Q: A tyrosine on one of the target's strands lies where a nanobody's CDR2 and CDR3 loops meet. The target is a bacterial DUF5348 domain-containing protein.

Target sequence: MQPLLQPLRIPAGWLVQYNNGLYEIDPNPELVPEADGWWIFKEDMLTLWHERHNRLLDVGWYPEGNLEEGHYGLVMYEGDFTGELLYEFKTRDRTVLVAEIERLLWEVSCT

Starting nanobody: QVQLQESGGGLVQAGESLRLSCAASGGTISTYTMGWFRQAPGKEREFVASISRFSDYPYAMDFVKGRFTISRDNSKNTLYLQMNSLKPEDTAVYYCAAVRAPKRLTDPDEVNYWGQGTQVTVSS

Predicted starting complex, target first:
């Protein structure tokens, strides 16, 4: 059974470039079989781009597939990945991650 | 922008070891995903190993797995490639590479910054 994607409140101005697996499921080994960690908790989860402000926001899990020692990685760049790293944040907590994503999205949109 | 300079290449016999170094300046390697590529004569540049900036987790091609170890020392701003049990087919110019993306590096077209390369020659 495939988990549901994590709902996000995305303000106007942001485009979804890639959404292939920020799921609404916690990195709990009791909830996620070890064989499924590689596709549920992967580096390529979510990428958003704000055209007007030229901001890239990217979310992944690092190391890919490692529920025991891994963490969500949240980054924001000017432009694309070749640009300046403006922000980074690590957490194992999905609720904290979602709050931080939404905070950053709104902060960019309100400028 | 980061500048990368490889060293430690040379001529060795099969079965021997070498350690390559890649010193970075003008940027901090902890903010990049770093990797090693190689190019044998007449061949395209190919991925060898990388290390993600988020996790320090190494990723290496199967043909070098167990023989080569990638690592970095953020205090010295230096990336390393320890090459053990060298074989003649490991003969190539080895390049240090950096990308800003936190993701696993395997594609040379994604590389933002290259070193000048260091020659490794393994005789039988």
């Amino acid at each position: 059974m495939q988990p549901l994607l994590q709902p996000l409140r995305i303000p106007a101005g942001w485009l979804v470039q890639y959404n292939n697996g920020l799921y609404e499921i916690d990195p709990n080994p009791e909830l996620v079989p070890e064989a499924d960690g590689w596709w549920i908790f992967k580096e390529d989860m979510l990428t958003l781009w704000h055209e007007r402000h030229n901001r890239l926001l990217d979310v992944g899990w690092y190391p890919e597939g490692n529920l025991e020692e891994g963490h969500y990685g949240l980054v924001m760049y000017e432009g694309d990945f070749t640009g300046e790293l403006l922000y980074e944040f690590k957490t194992r907590d999905r609720t904290v991650l979602v709050a931080e994503i939404e905070r950053l999205l709104w902060e960019v949109s309100c400028t | 922008q980061v500048q990368l300079q490889e060293s430690g290449g040379g001529l060795v016999q099969a079965g021997e070891s070498l350690r390559l170094s890649c010193a970075a300046s003008g940027g901090t390697i902890s903010t990049y995903t770093m990797g090693w590529f190689r190019q044998a004569p007449g061949k395209e540049r190919e991925f060898v190993a990388s290390i993600s900036r988020f996790s320090d987790y190494p990723y290496a091609m199967d043909f070098v797995k167990g023989r080569f170890t990638i690592s970095r020392d953020n205090s010295k701003n230096t990336l390393y490639l320890q090459m053990n049990s060298l074989k003649p087919e490991d003969t190539a110019v080895y390049y240090c590479a950096a990308v800003r993306a936190p993701k696993r590096l395997t594609d040379p077209d994604e590389v933002n910054y290259w070193g000048q390369g260091t020659q490794v020659t393994v005789s039988s």

How are changes to this binder judged?

A: Structures and binding outcomes alike come from computation, with nothing measured at the bench. Each round mutates the best design so far, the reference, and only an improvement replaces it. Numbering is sequential along each chain, so that tyrosine is the target's Tyr62. All mutations are in the binder.

Q: Is the binder improved by F54D, S55G and Y57A in CDR2?

A: It appears not; predicted binding worsens sharply. In the reference, Phe54 lies against the target's Tyr62, His71, Gly73, Val75 and Lys90, Ser55 against Tyr62 and Pro63, and Tyr57 against Pro63. The variant has no reliable pose. Removing both rings and putting a charge on a largely nonpolar patch probably costs packing.

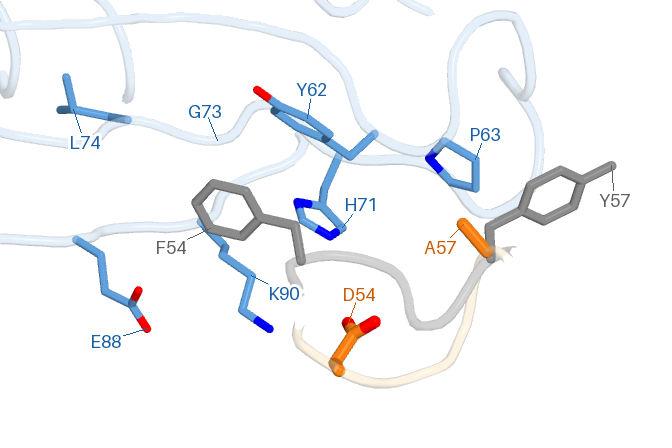
F54D and Y57A laid onto the earlier pose near Tyr62 and Pro63, with old side chains gray, new ones orange and target residues blue. Dashes in these pictures mark polar contacts in a single prediction; only those that persist from model to model count as bonds in the text.

Q: Do R53N, S55D and R104T give the target a stronger partner than the reference?

A: No, a far weaker one, by prediction. Arg53 in CDR2 and Arg104 in CDR3 form salt bridges with the target's Glu88 and Glu64. The variant, which cannot be placed with confidence, drops both positive charges and adds a negative one, a plausible handicap at an acidic site.

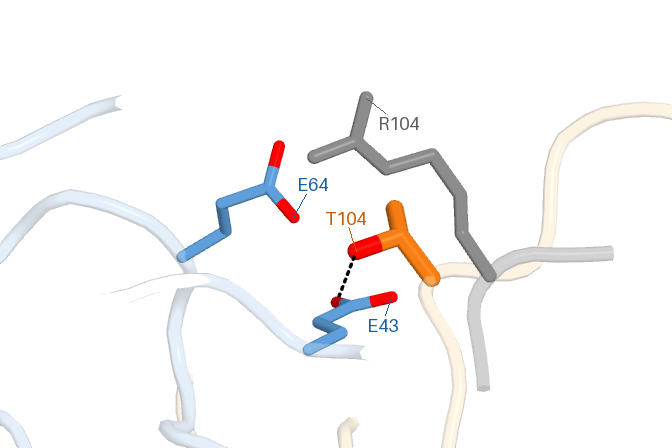
R104T beside the target's Glu43 and Glu64.

Q: True or false: K103Y in CDR3 makes the nanobody a weaker binder.

A: True, it is predicted to be weaker. Lys103 forms salt bridges with the target's Asp44 and Asp58 while resting on Phe81. No dependable pose emerges for tyrosine, which is bulkier and uncharged, so this spot seems to want a cation.

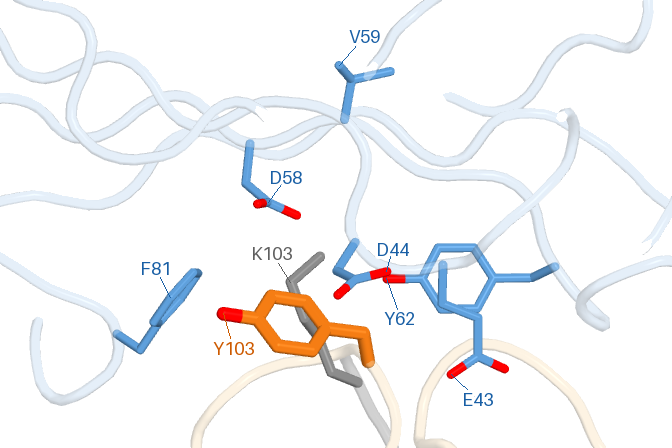
K103Y among the target's Asp44, Asp58 and Phe81.

Q: Is binding preserved with S55T, R100K and R104G?

A: No, modelled binding is reduced. Arg100 in CDR3 makes a backbone hydrogen bond to the target's Tyr77 and leans on Thr82. The variant's pose is uncertain. Glycine cannot keep Arg104's salt bridge, but any of the three mutations could be responsible.

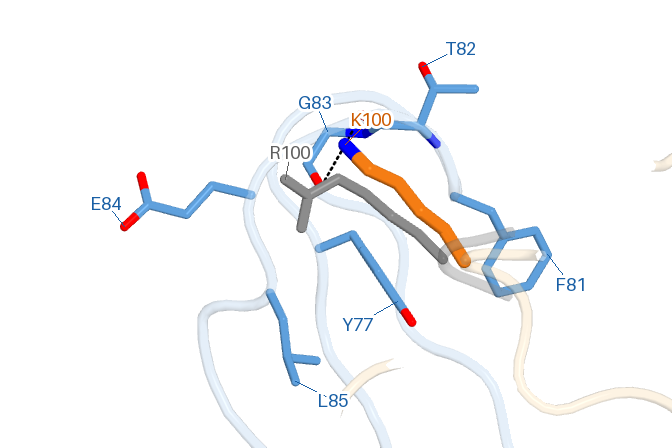
R100K near the target's Tyr77 and Thr82.

Q: Does S55A alone improve the binder?

A: It appears not; computed binding worsens. Ser55 sits against the target's Tyr62 and Pro63, and the alanine variant lacks a trustworthy pose. Only a hydroxyl is removed, and the contacts do not explain why that matters.

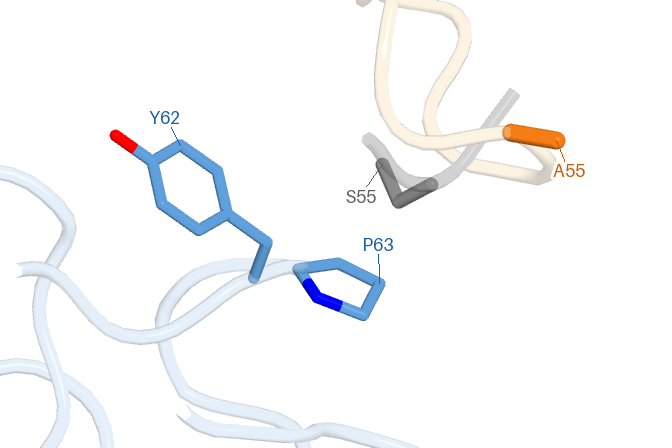
S55A laid onto the earlier pose by the target's Tyr62 and Pro63.

Q: Does A101S in CDR3 make a stronger partner?

A: Yes, a stronger one in the prediction, and it becomes the reference. Serine rests on the target's Phe81 just as alanine does, so that contact does not account for the gain. The hydroxyl might help set the loop's shape.

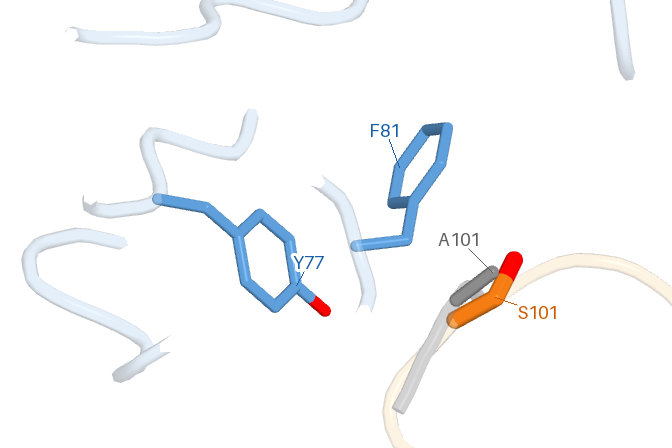
A101S beside the target's Tyr77 and Phe81.

Q: True or false: F54Y, S55D and R100N weaken the binder.

A: False; predicted binding barely shifts, and the reference stays. Tyr54 keeps the target's Tyr62 and His71 and reaches Glu88, but gives up Gly73, Val75, Lys90 and a backbone hydrogen bond to His71. Asp55 settles against Pro63. Asn100 holds on to Tyr77 and Thr82, and hydrogen-bonds to the backbone of Phe81 where arginine bonds to that of Thr82 and Gly83. Gains and losses may cancel.

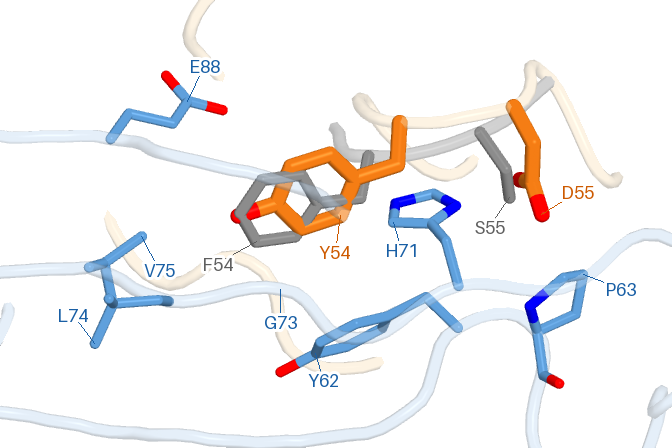
F54Y and S55D near the target's Tyr62, Pro63 and His71.

Q: Does binding survive R53K, F54I and R100K?

A: No, it is predicted to fall steeply, leaving no clear pose. The lysines keep the charge but may not reproduce the hydrogen bonds from Arg53 to the target's Tyr77 and from Arg100 to Thr82 and Gly83. Isoleucine, branched close to the backbone, may also fit Phe54's place poorly.

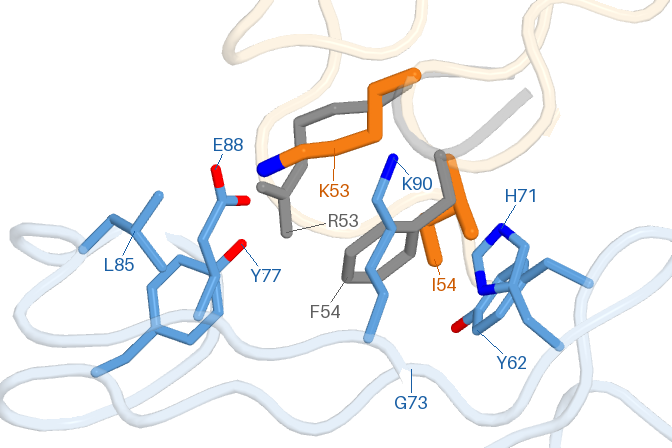
F54I and R53K laid onto the earlier pose near the target's Tyr62, Tyr77 and Glu88.

Q: Is the binder improved by F54I, S101A and N112D?

A: It appears not; modelled binding is much worse, and the pose is unresolved. Besides replacing Phe54's ring, this undoes the favorable Ser101 and puts a negative charge at Asn112, a CDR3 residue that only grazes the target's Thr82. Their separate costs are unknown.

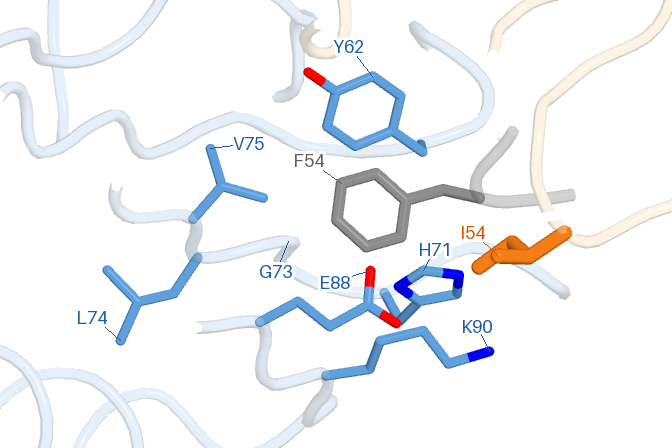
F54I laid onto the earlier pose among the target's Tyr62, Gly73 and Val75.

Q: Does R53P give the target a stronger partner?

A: No, a far weaker one is predicted. Arg53's hydrogen bond to the target's Tyr77 and salt bridge to Glu88 vanish, and proline makes no lasting contact. The binder's Thr31, in CDR1, now meets Leu85, but Phe54 loses Lys90. Proline's rigid backbone may distort CDR2, so the lost charge need not be the cause.

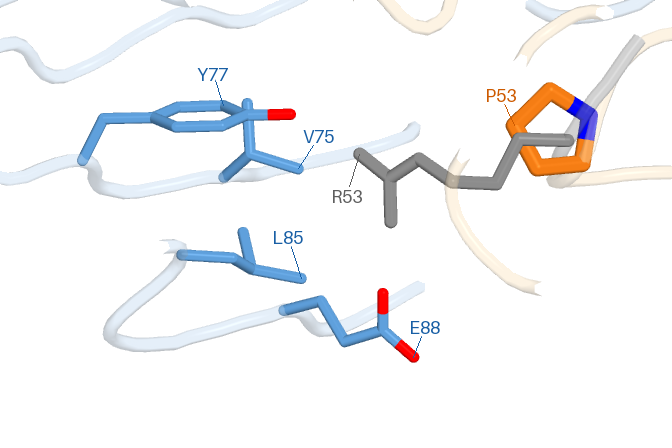
R53P near the target's Tyr77 and Glu88.

Q: True or false: R53M, Y57M and S101I make a weaker binder.

A: True, much weaker in the model, with no convincing pose. Methionines replace Arg53's polar contacts and Tyr57's ring on the target's Pro63. Isoleucine may crowd Phe81 where serine fits, though nothing here isolates that effect.

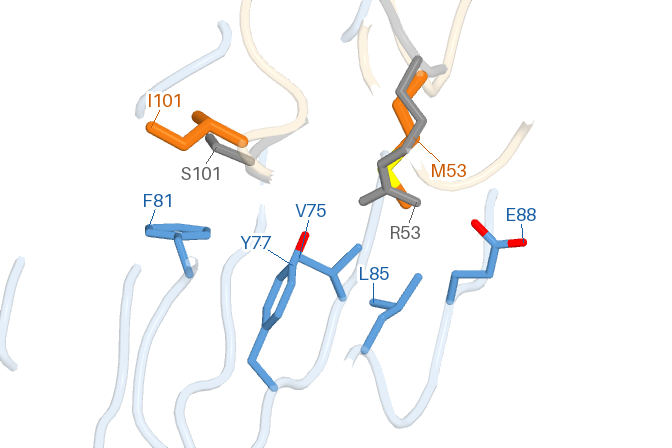
R53M and S101I near the target's Tyr77, Phe81 and Glu88.

Q: Is binding preserved with R53L, F54L and R104K?

A: Preserved and greatly improved, by prediction, so all three enter the reference. Leu53 only brushes the target's Tyr77, Leu85 and Glu88. Leu54 keeps Tyr62, Gly73, Val75, Lys90 and the backbone hydrogen bond to His71, while its packing shifts from His71 to Glu88. Lys104 retains a backbone hydrogen bond to Glu43, and the binder's Thr31 gains Leu85. The salt bridges to Glu88 and Glu64 are both gone, so neither seems essential. A better nonpolar fit may be the reason, but no single mutation can take the credit.

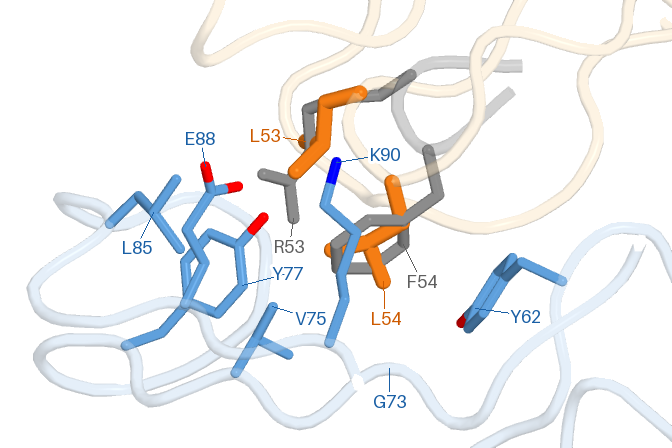
F54L and R53L among the target's Tyr62, Val75, Leu85 and Glu88.

Q: Does S101G improve this binder?

A: It appears not; predicted binding drops heavily, and the pose becomes uncertain. Glycine leaves no side chain to rest on the target's Phe81, as both serine and alanine do, and it may also loosen CDR3.

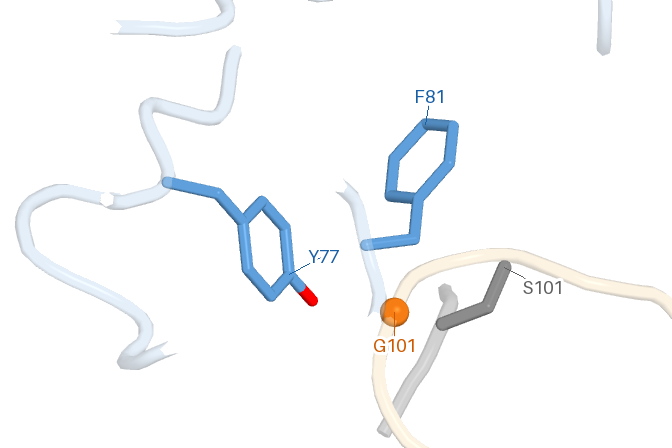
S101G laid onto the earlier pose by the target's Tyr77 and Phe81.

Q: Is the R100Y variant a stronger partner?

A: No, it is computed to be far weaker. Tyr100 keeps the backbone hydrogen bond to the target's Tyr77 and still touches Thr82, but loses arginine's hydrogen bonds to the backbone of Thr82 and Gly83. The binder's Thr31 also leaves Leu85. Bonding to this target loop seems to matter, which fits the earlier tolerance of a variant with asparagine.

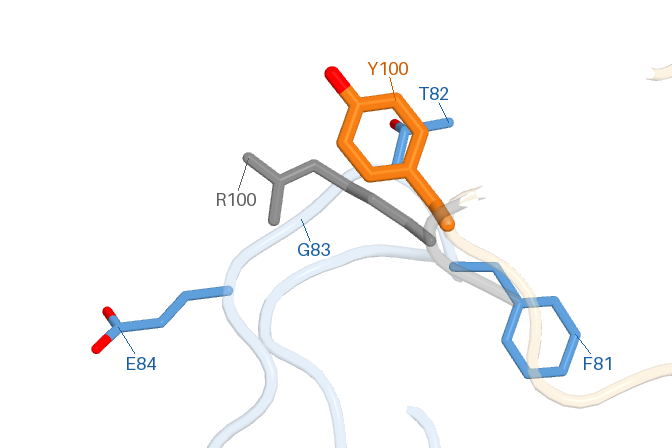
R100Y beside the target's Thr82 and Gly83.

Q: True or false: S52W, S101L and K104H weaken the binder.

A: True, severely so in the prediction, and no pose is credible. Ser52 in CDR2 just skims the target's Tyr62 and Ser101 lies on Phe81, so larger side chains could clash at either. Histidine also gives up most of Lys104's charge near Glu43.

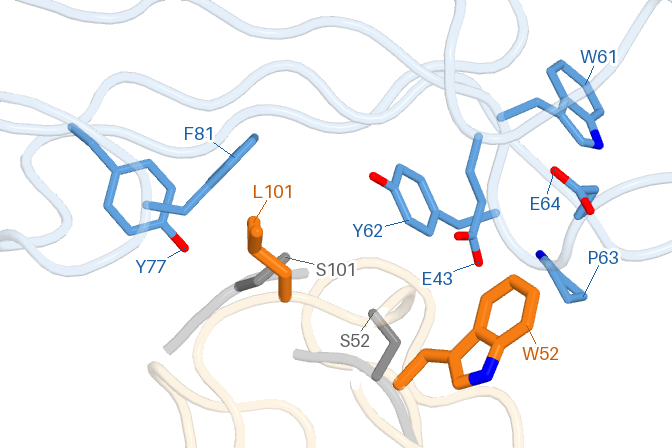
S52W and S101L laid onto the earlier pose near the target's Tyr62 and Phe81.

Q: Does binding hold with L54H, Y57Q and R100L?

A: No, modelled binding is greatly reduced, with the placement left in doubt. Histidine brings polarity to the patch around the target's Val75, glutamine removes the ring lying on Pro63 and Glu69, and leucine's side chain cannot hydrogen-bond to Thr82 or Gly83. Each could contribute.

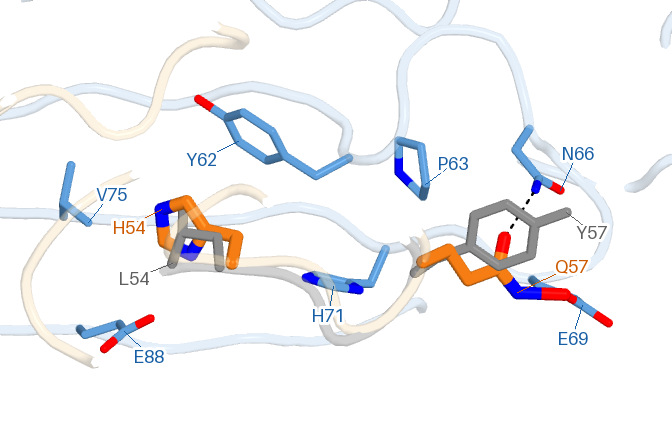
L54H and Y57Q near the target's Tyr62, Pro63, Glu69 and Val75.

Q: Is the binder improved by T31V, Y57L and R100A?

A: It appears not; predicted binding worsens. Val31 keeps the target's Leu85, Leu57 keeps Pro63 and Glu69, and Lys104 gains packing on Glu43. Ala100, however, loses arginine's hydrogen bonds and scarcely reaches Phe81 and Thr82, making it the likeliest cause.

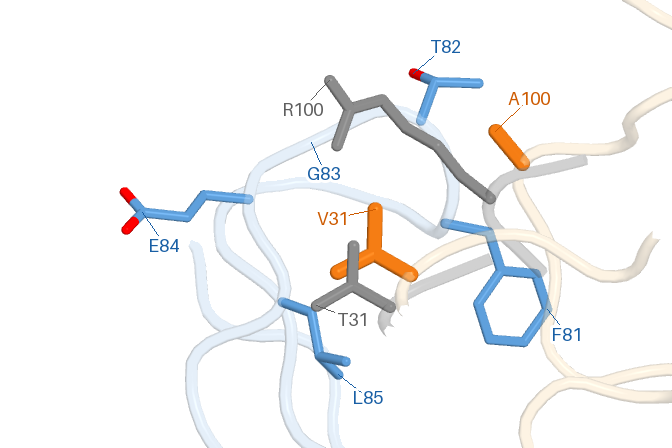
R100A and T31V near the target's Thr82, Gly83 and Leu85.

Q: Do T31F, L54I and R100K make a stronger partner?

A: No, a weaker one in the model. Phe31 hardly meets the target's Leu85. Ile54 retains Tyr62, Gly73 and the bond to His71, but loses Val75, Glu88 and Lys90. Lys100 still bonds to Thr82, but no longer to Tyr77 or Gly83. Contact thins at every mutated position, so the cost may be shared.

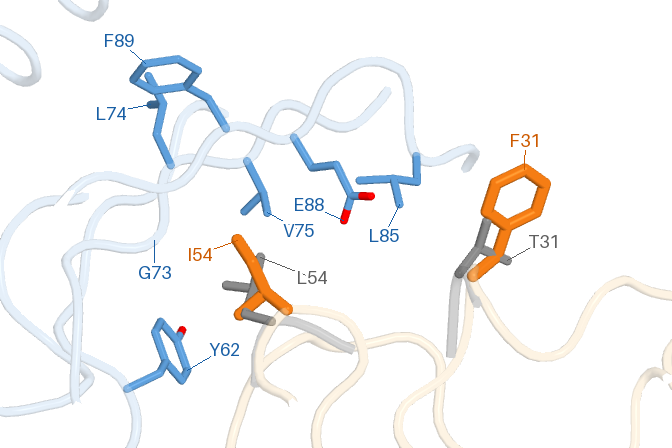
L54I and T31F near the target's Tyr62, Val75 and Leu85.

Q: True or false: P102L in CDR3 makes a weaker binder.

A: True, it is predicted to be far weaker, without a dependable pose. Pro102 nestles among the target's Tyr62, Tyr77 and Phe81. Its compact ring probably suits that aromatic cluster and stiffens the loop in a way leucine cannot.

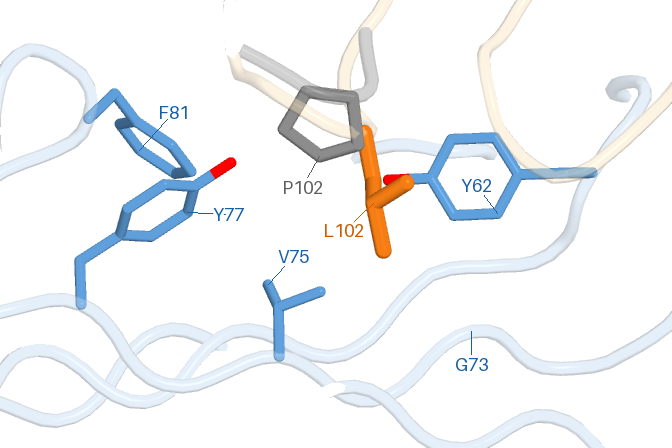
P102L among the target's Tyr62, Tyr77 and Phe81.

Q: Which design is best overall?

A: The one carrying R53L, F54L, A101S and R104K. It is predicted to bind far better than the start, though its modelled interface is only moderately confident.

Final nanobody: QVQLQESGGGLVQAGESLRLSCAASGGTISTYTMGWFRQAPGKEREFVASISLLSDYPYAMDFVKGRFTISRDNSKNTLYLQMNSLKPEDTAVYYCAAVRSPKKLTDPDEVNYWGQGTQVTVSS

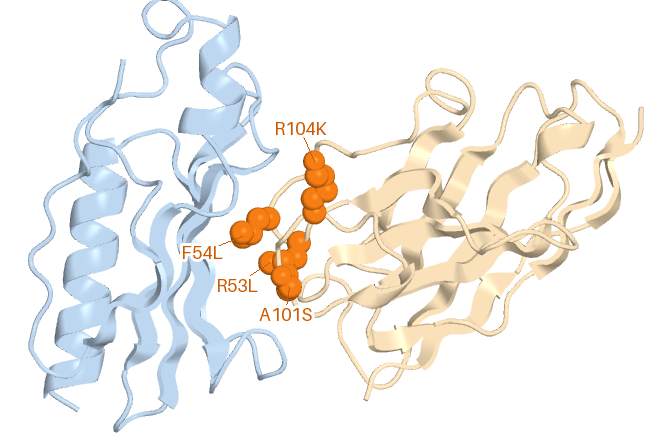
The whole final complex, with the target pale blue, the binder pale orange and side chains that differ from the start as orange spheres.

Q: What does this target want from a binder?

A: In CDR3, the predictions favor Arg100 bonding to the backbone of the target's Thr82 and Gly83, a small Ser101 on Phe81, Pro102 in the aromatic cluster, and a positive Lys103 between Asp44 and Asp58. In CDR2, they favor a nonpolar side chain at 54 covering Tyr62, Gly73 and Val75, with Ser55 on Tyr62 and Tyr57 on Pro63. Leu54 does best alongside Leu53 and Lys104, a combination that needs no salt bridge to Glu88 or Glu64.

They disfavor proline at 53, alanine at 55, tyrosine at 100 or 103, glycine at 101 and leucine at 102. Isoleucine at 54 and bulky residues at 101 also look unpromising, though these appear only together with other mutations.